The target is a PaaI family thioesterase from Actinomycetota. Its binding site combines an N-terminal loop rich in hydrophobic residues, a neighboring strand, and the end of a helix with the loop that follows it.

Target sequence: MMAAFIPQSPFAVKLGIIAERLDADEVRLLLPWDPANTTIGDMVHGGATAALADVTVMAAAWAGADVPDDLRGVTTSMTVHYLAPARATDLIGVGRVLRRGKTLVNCDVDVVTPDGTAVAKAIATYKVG

The starting design is a helical minibinder of 71 residues: GRELERRLERLIRRAREASPSFARQFVKFASRMLRKAKGEEERERIRRLYIAAGSVNLRRILAYKARRAGQ

Modelled complex:
């Protein structure tokens, strides 16, 4: 429950998303390269990129949170801008809280390659509770 | 109790061997939550949750490393 910042949903497990860094102001999750997650050739599918972004939003929203009785949450909106193709590479979701309200948390996510190439940018709202 | 405490310590030790960066952050978060806990019942709940979550992430780290070693 409290460890919701570690991706534990069945879909996150299926994708193999790893919590790499979990700080109060920044989380980093890793989506390992997997040929099953491709669209054409060795290009990572845009849907896998978006899934990494969505899971990263959740992790950022819950990082550093106290232990509440109710850990229900949901992404209420997310916009993803695809900036560059990613080929045969891991992806890293770098999530930050832009604003933390009582129930709504606004986050951004940069999706980058390990060498820092910008693949996508997401902005999202996550509802806690 | 002491059983969950020992299991968490073993998990942390294995995590350090597999990924020092993950282990450092995991310990930081777990320690913070355990210090904030209001009593032993809540500490036991936190230990169970962190053992479960940490084990999942460690398994993923190990699978990731094994796949890369095979490439």

Its second and third helices face the target. Each variant is made from the working design, the best so far, and compared with it. All structures and binding effects here are computed estimates that experiments would have to confirm.

The first substitution is Leu49Glu, in the binder's third helix, where the leucine rests against target Met1. Predicted affinity rises sharply, and this becomes the working design. The glutamate lies against target Met2, and the whole binder shifts: Ser19 and Ser21 gain hydrogen bonds to the target backbone at Glu20 and Leu22, while some second-helix contacts disappear, including a salt bridge to target Asp66. A polar residue may suit this spot, though the gain could owe much to the new pose.

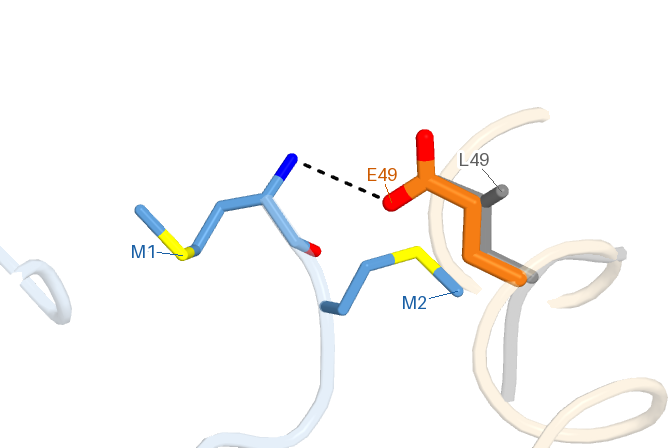
Leu49Glu beside target Met1 and Met2, with the old binder laid onto the new pose, the old side chain gray, the new one orange and target residues blue. In every panel, a dashed line is a polar contact in that particular model; the text follows the consensus of the predictions, so the two can differ.

Arg32Ala and Arg45Leu come together. In the second helix, Arg32 touches target Val67 and forms a salt bridge with Asp69; in the third, Arg45 only grazes target Met1. The pair ranks better, and both are carried forward. Ala32 keeps the Val67 contact, while Leu45 has no consistent partner in this structure. The salt bridge seems dispensable, but the contacts do not explain the gain or show which substitution supplies it.

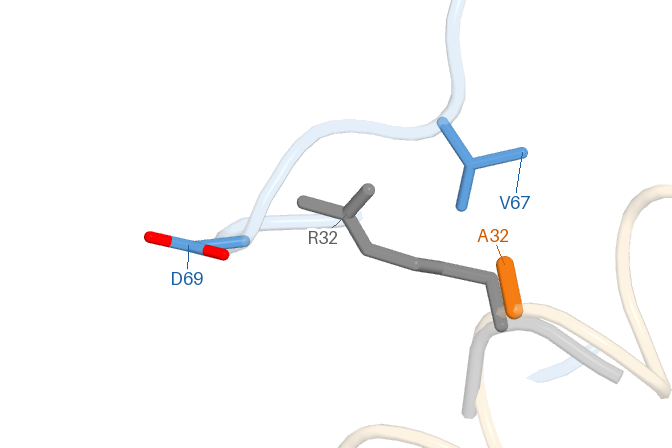
Arg32Ala with target Val67 and Asp69.

Lys36Arg changes a second-helix lysine that hydrogen-bonds to the backbone of target Val67 and pairs with Asp69. Predicted binding is essentially unchanged, so the lysine stays. Arginine preserves these interactions and also reaches the backbone of target Pro68, but binder Gln25 and Lys28 lose or exchange backbone bonds. The gains and losses may cancel.

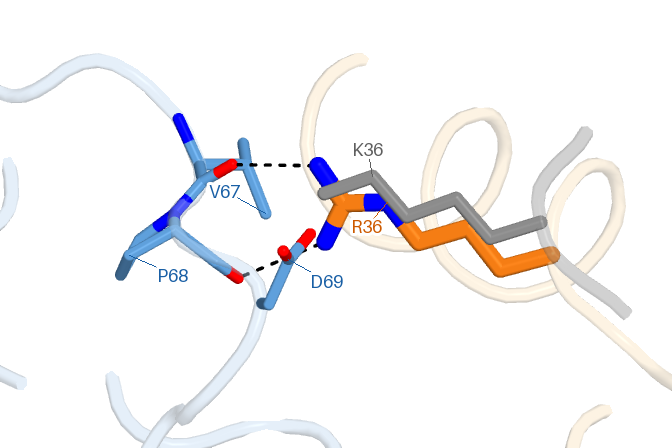
Lys36Arg with target Val67, Pro68 and Asp69.

Gln25Asn shortens a second-helix side chain that nestles against target Phe5, Leu22 and Ala63, bonding to the backbone of Leu22 and Ala63. Predicted affinity falls steeply. Asparagine has the same neighbors but loses the bond to Ala63. With one methylene less, its amide probably cannot bridge the target's strand and helix.

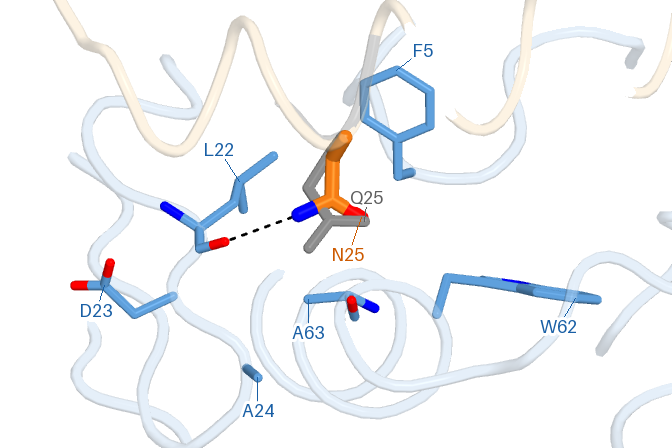
Gln25Asn among target Phe5, Leu22 and Ala63.

One helical turn along comes Lys28Thr. The lysine donates hydrogen bonds to the backbone of target Ala63 and Ala65 and lies against Val67. By the model, this variant is far less likely to bind. No reliable pose emerges, so the threonine's contacts are unknown. Carbonyls exposed at the end of a helix welcome a positive donor, and threonine presumably lacks the necessary reach and charge.

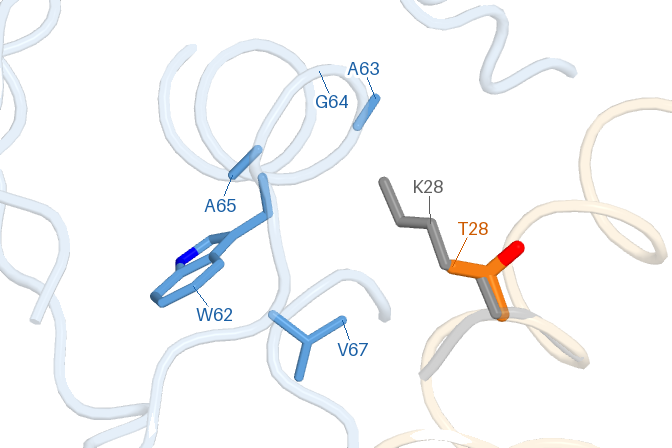
Lys28Thr laid onto the earlier design's pose, near target Ala63, Ala65 and Val67.

Phe26Leu replaces a second-helix ring that touches target Phe5 and Ile6. Predicted binding is improved, and the substitution joins the working design. Leucine contacts only Phe5, and binder Tyr50 now settles against that residue too. A smaller hydrophobic side chain may let its neighbors fit more closely around the target's ring.

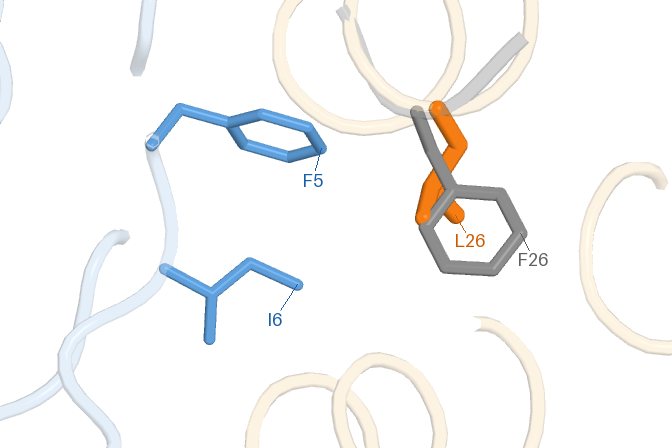
Phe26Leu with target Phe5 and Ile6.

The next variant combines Gln25Met and Lys28His, at positions that between them bond to the backbone of target Leu22, Ala63 and Ala65. It ranks far worse. Methionine and histidine retain the packing contacts but make none of those hydrogen bonds. Their separate effects are unknown, but merely filling this space appears insufficient.

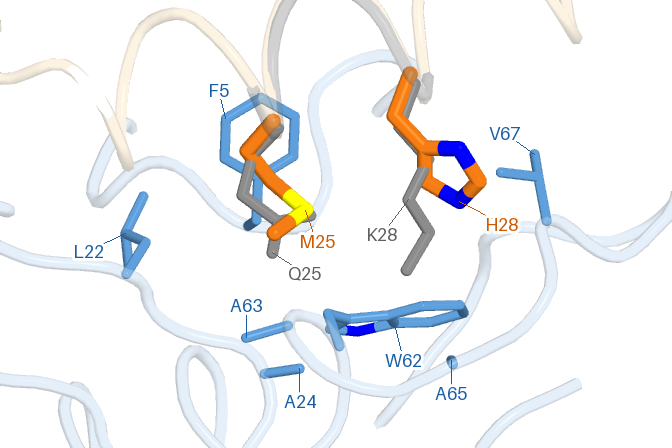
Gln25Met and Lys28His with target Phe5, Leu22, Ala63, Ala65 and Val67.

Near the start of the second helix, Ser21Asn alters a serine that bonds to the backbone of target Leu22 and touches Leu22 and Asp23. The change is expected to reduce affinity greatly. Asparagine instead lies against target Arg21, and binder Gln25 loses its bond to target Ala63. New hydrogen bonds from the third helix do not compensate. A small hydroxyl side chain probably allows a closer approach to the strand.

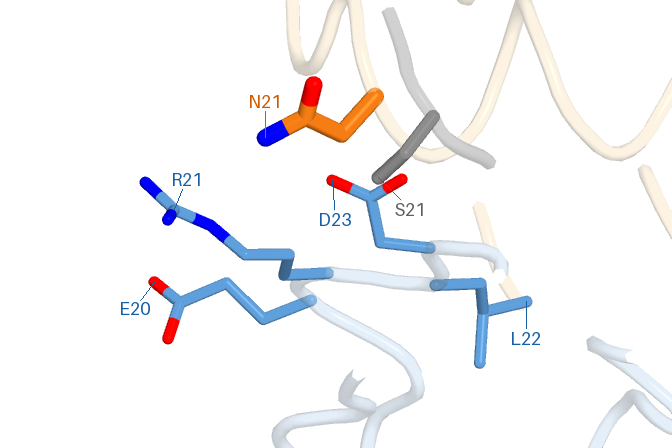
Ser21Asn beside target Arg21, Leu22 and Asp23.

Lys28Arg returns to the lysine that engages the backbone of target Ala63 and Ala65. This variant ranks about level with the working design and is not adopted. Arginine keeps those bonds and adds one to the backbone of target Trp62, while binder Tyr50 loses touch with target Phe5. Either long, positive donor seems to serve here.

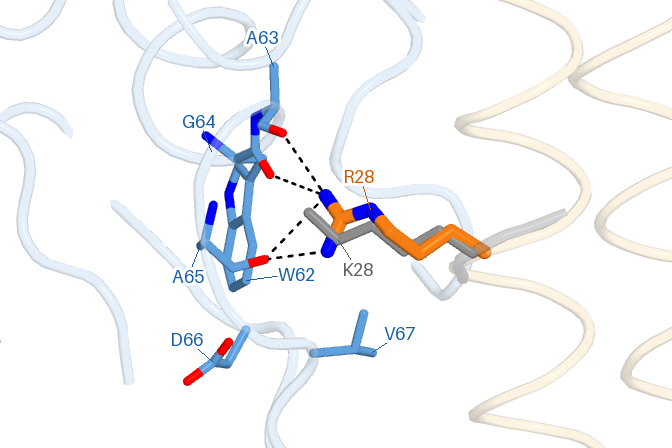
Lys28Arg with target Trp62, Ala63, Ala65 and Val67.

Leu26Val and Lys28Tyr change the leucine against target Phe5 and that same backbone-bonding lysine. Predicted binding is reduced. Valine still meets Phe5 and tyrosine still meets target Val67, but the bonds to Ala63 and Ala65 are gone. Their loss is a plausible cause, although valine, which favors helices less than leucine does, may contribute.

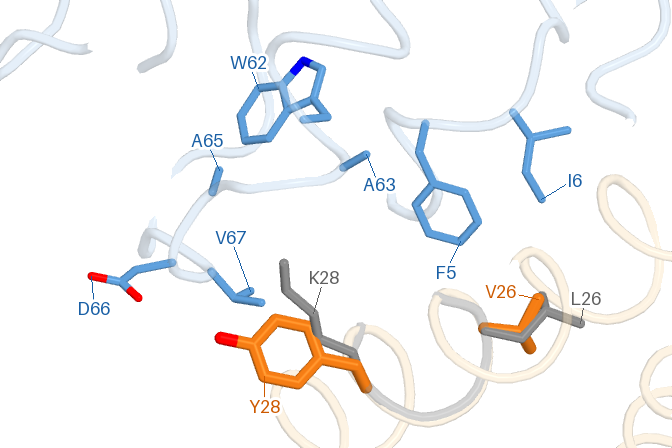
Lys28Tyr and Leu26Val with target Phe5, Ala63, Ala65 and Val67.

Glu49Ile places a branched hydrophobic residue where the binder's glutamate touches target Met2. Predicted affinity falls a long way, and the model cannot place the binder with confidence. Since leucine and isoleucine both fare much worse than glutamate, this position probably benefits from charge or polarity, even beside a methionine.

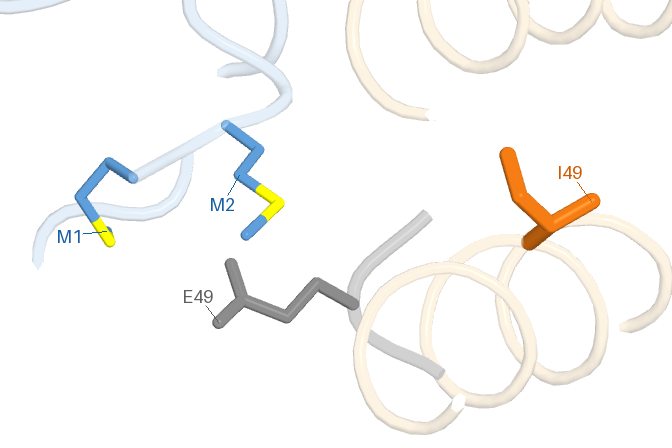
Glu49Ile laid onto the earlier design's pose, beside target Met1 and Met2.

In the loop before the second helix, Ser19Tyr replaces a serine bonded to the backbone of target Glu20. The model finds the variant much less likely to bind. Tyrosine only brushes Glu20, and the bond is lost, although binder Tyr64 gains contact with target Asp90. The ring likely carries its hydroxyl too far out to stand in for serine's.

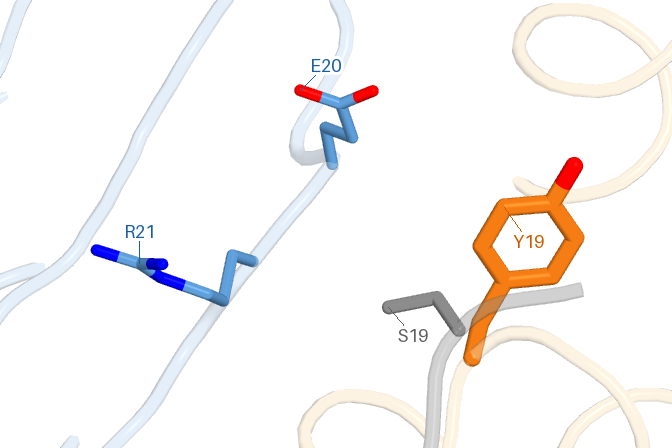
Ser19Tyr with target Glu20 and Arg21.

Leu45Tyr enlarges a third-helix residue that, in the current working design, leans on target Met2. Predicted affinity holds roughly steady, and leucine is retained. Tyrosine also touches Met2, while binder Tyr50 and Ala53 lose contact with target Phe5 and Ile6, respectively. The position appears to have room for a ring without profiting from it.

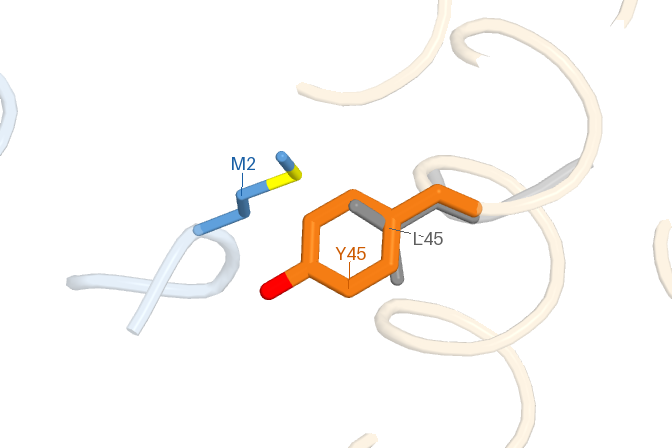
Leu45Tyr beside target Met2.

Phe22Tyr and Ile61Gln involve both interface helices. Binder Phe22 sits among target Phe5, Ile6 and Leu22, and Ile61 lies against target Ile18 and Glu20. Together they rank worse. Tyr22 trades Phe5 for target Ala19, and Gln61 bonds to the Ala19 backbone while leaving Glu20. Other binder contacts with target Met2 and Phe5 also lapse. Disturbed packing on the N-terminal loop may outweigh the new bond, but neither substitution can be singled out.

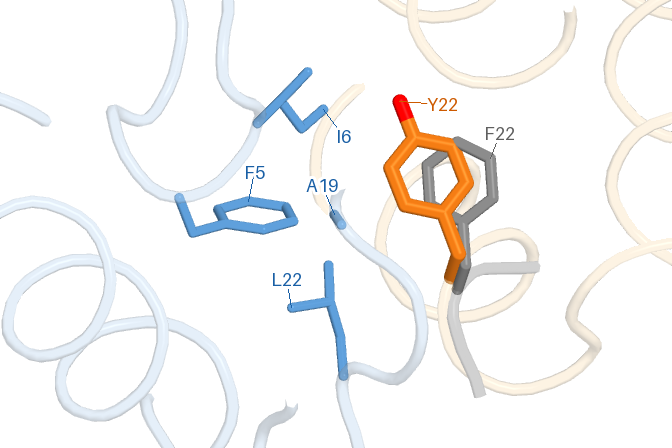
Phe22Tyr among target Phe5, Ile6, Ala19 and Leu22.

Asn57Ile and Arg67Tyr both lie in the third helix. The asparagine touches target Ile6 and Ala19 and bonds to the Ala19 backbone; the arginine forms a salt bridge with target Asp90. Predicted binding is greatly reduced. Isoleucine contacts target Ile6 and Gln8, tyrosine scarcely reaches Asp90, and binder Ser19 and Tyr50 lose their backbone bonds as well. The combined loss of polar anchors is the likely cost.

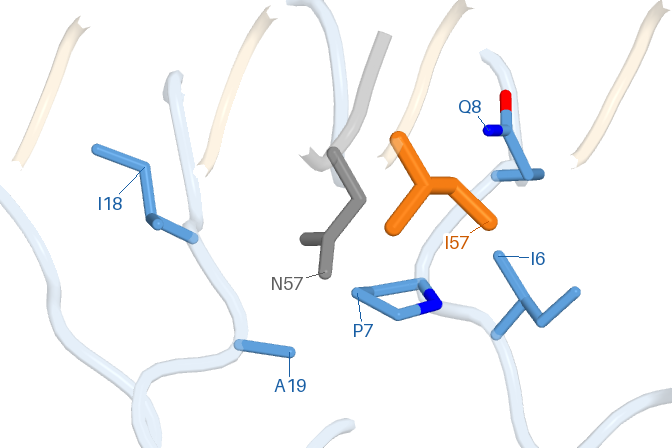
Asn57Ile with target Ile6, Gln8 and Ala19.

Phe22Leu exchanges the binder ring lying among target Phe5, Ile6 and Leu22 for a smaller side chain. The ranking hardly moves, and phenylalanine stays. The new leucine touches only target Ile6, which suggests that a hydrophobic contact there is enough and that the ring is optional.

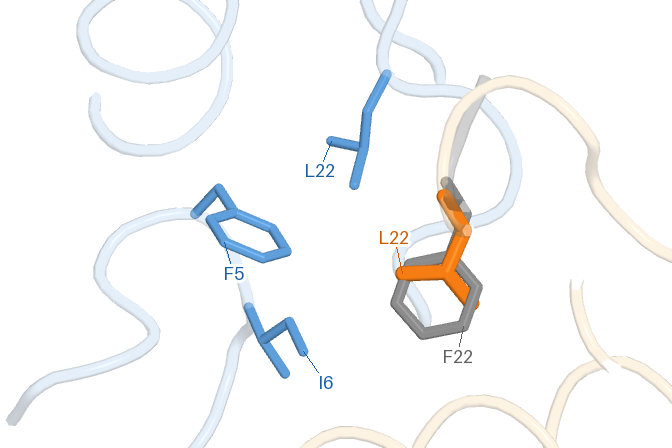
Phe22Leu with the target's Phe5, Ile6 and Leu22.

Arg60Glu reverses the charge of a third-helix residue that bonds to the backbone of target Val13 and stretches across Val13, Gly16 and Ile18. A large fall in predicted affinity follows. Glutamate keeps only the Ile18 contact, probably because it is shorter and cannot donate a hydrogen bond to a backbone carbonyl.

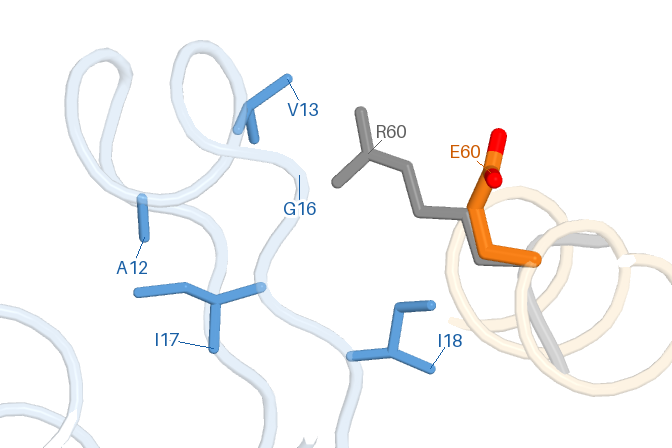
Arg60Glu with target Val13, Gly16 and Ile18.

Asn57Gln lengthens the binder amide that touches target Ile6 and bonds to the Ala19 backbone. This is expected to reduce affinity. Glutamine makes the same contacts, yet binder Tyr50, Ala53 and Ile61 part from target Phe5, Ile6 and Ile18, respectively. The extra methylene may preserve the bond by nudging the helix away from the surface.

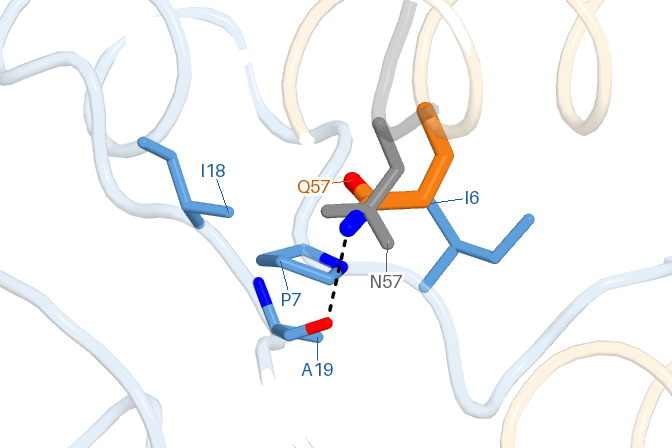
Asn57Gln with target Ile6, Ile18 and Ala19.

Tyr50Phe is paired with Arg68His in the third helix. The tyrosine bonds to the backbone of target Met2 and touches Met2, Ala3 and Phe5, whereas the arginine has no lasting target contact. The variant ranks worse. Phenylalanine loses the bond and swaps Phe5 for target Ile6, and His68 remains unengaged. The missing hydroxyl is the likelier cause, though an indirect effect of Arg68His cannot be excluded.

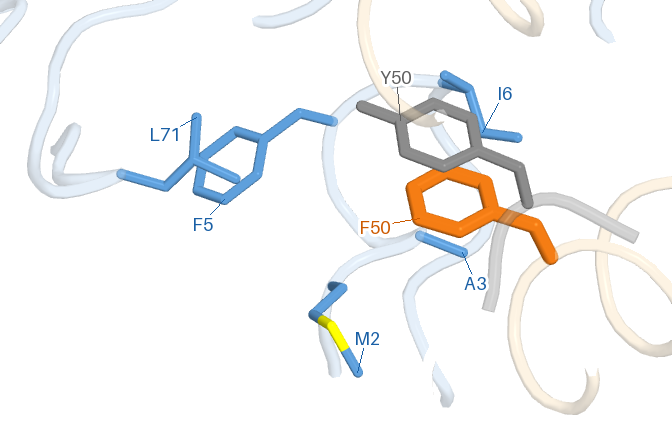
Tyr50Phe with target Met2, Ala3, Phe5 and Ile6.

The best design overall carries Phe26Leu, Arg32Ala, Arg45Leu and Leu49Glu. It ranks far better than the start, and its interface is predicted with confidence.

Its sequence is: GRELERRLERLIRRAREASPSFARQLVKFASAMLRKAKGEEERELIRREYIAAGSVNLRRILAYKARRAGQ

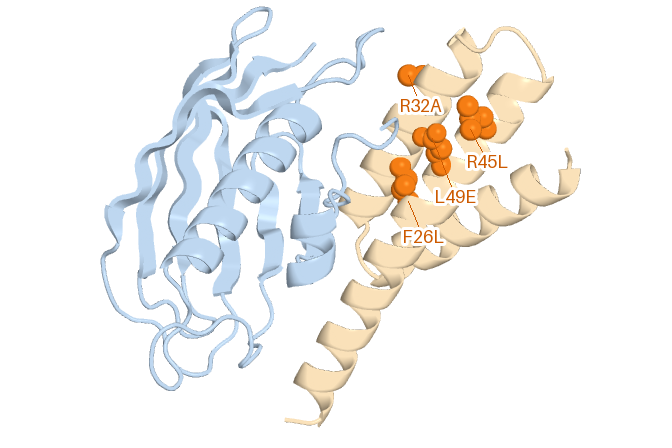
The final complex, with the target pale blue, the binder pale orange and the side chains that differ from the start as orange spheres.

Against this target, the predictions favor a binder that meets exposed backbone with polar side chains of well-matched length. Along the target's strand, that means small serines at binder positions 19 and 21 and asparagine at 57. Glutamine at 25 spans from the strand to the target's helix end, lysine or arginine at 28 and 36 engages that helix end and the following loop, and arginine at 60 reaches the backbone of target Val13.

Around the target's Met2, Phe5 and Ile6, the predictions favor well-fitted hydrophobic packing: leucine at binder position 26, phenylalanine or leucine at 22, and probably tyrosine with its hydroxyl at 50. Position 45 accepts leucine or tyrosine and 32 can be as small as alanine, while 49 strongly prefers glutamate to leucine or isoleucine. The changes to avoid are enlarging the serines, resizing the amides at 25 and 57, reversing the charge at 60, and trading a backbone hydrogen bond for packing alone.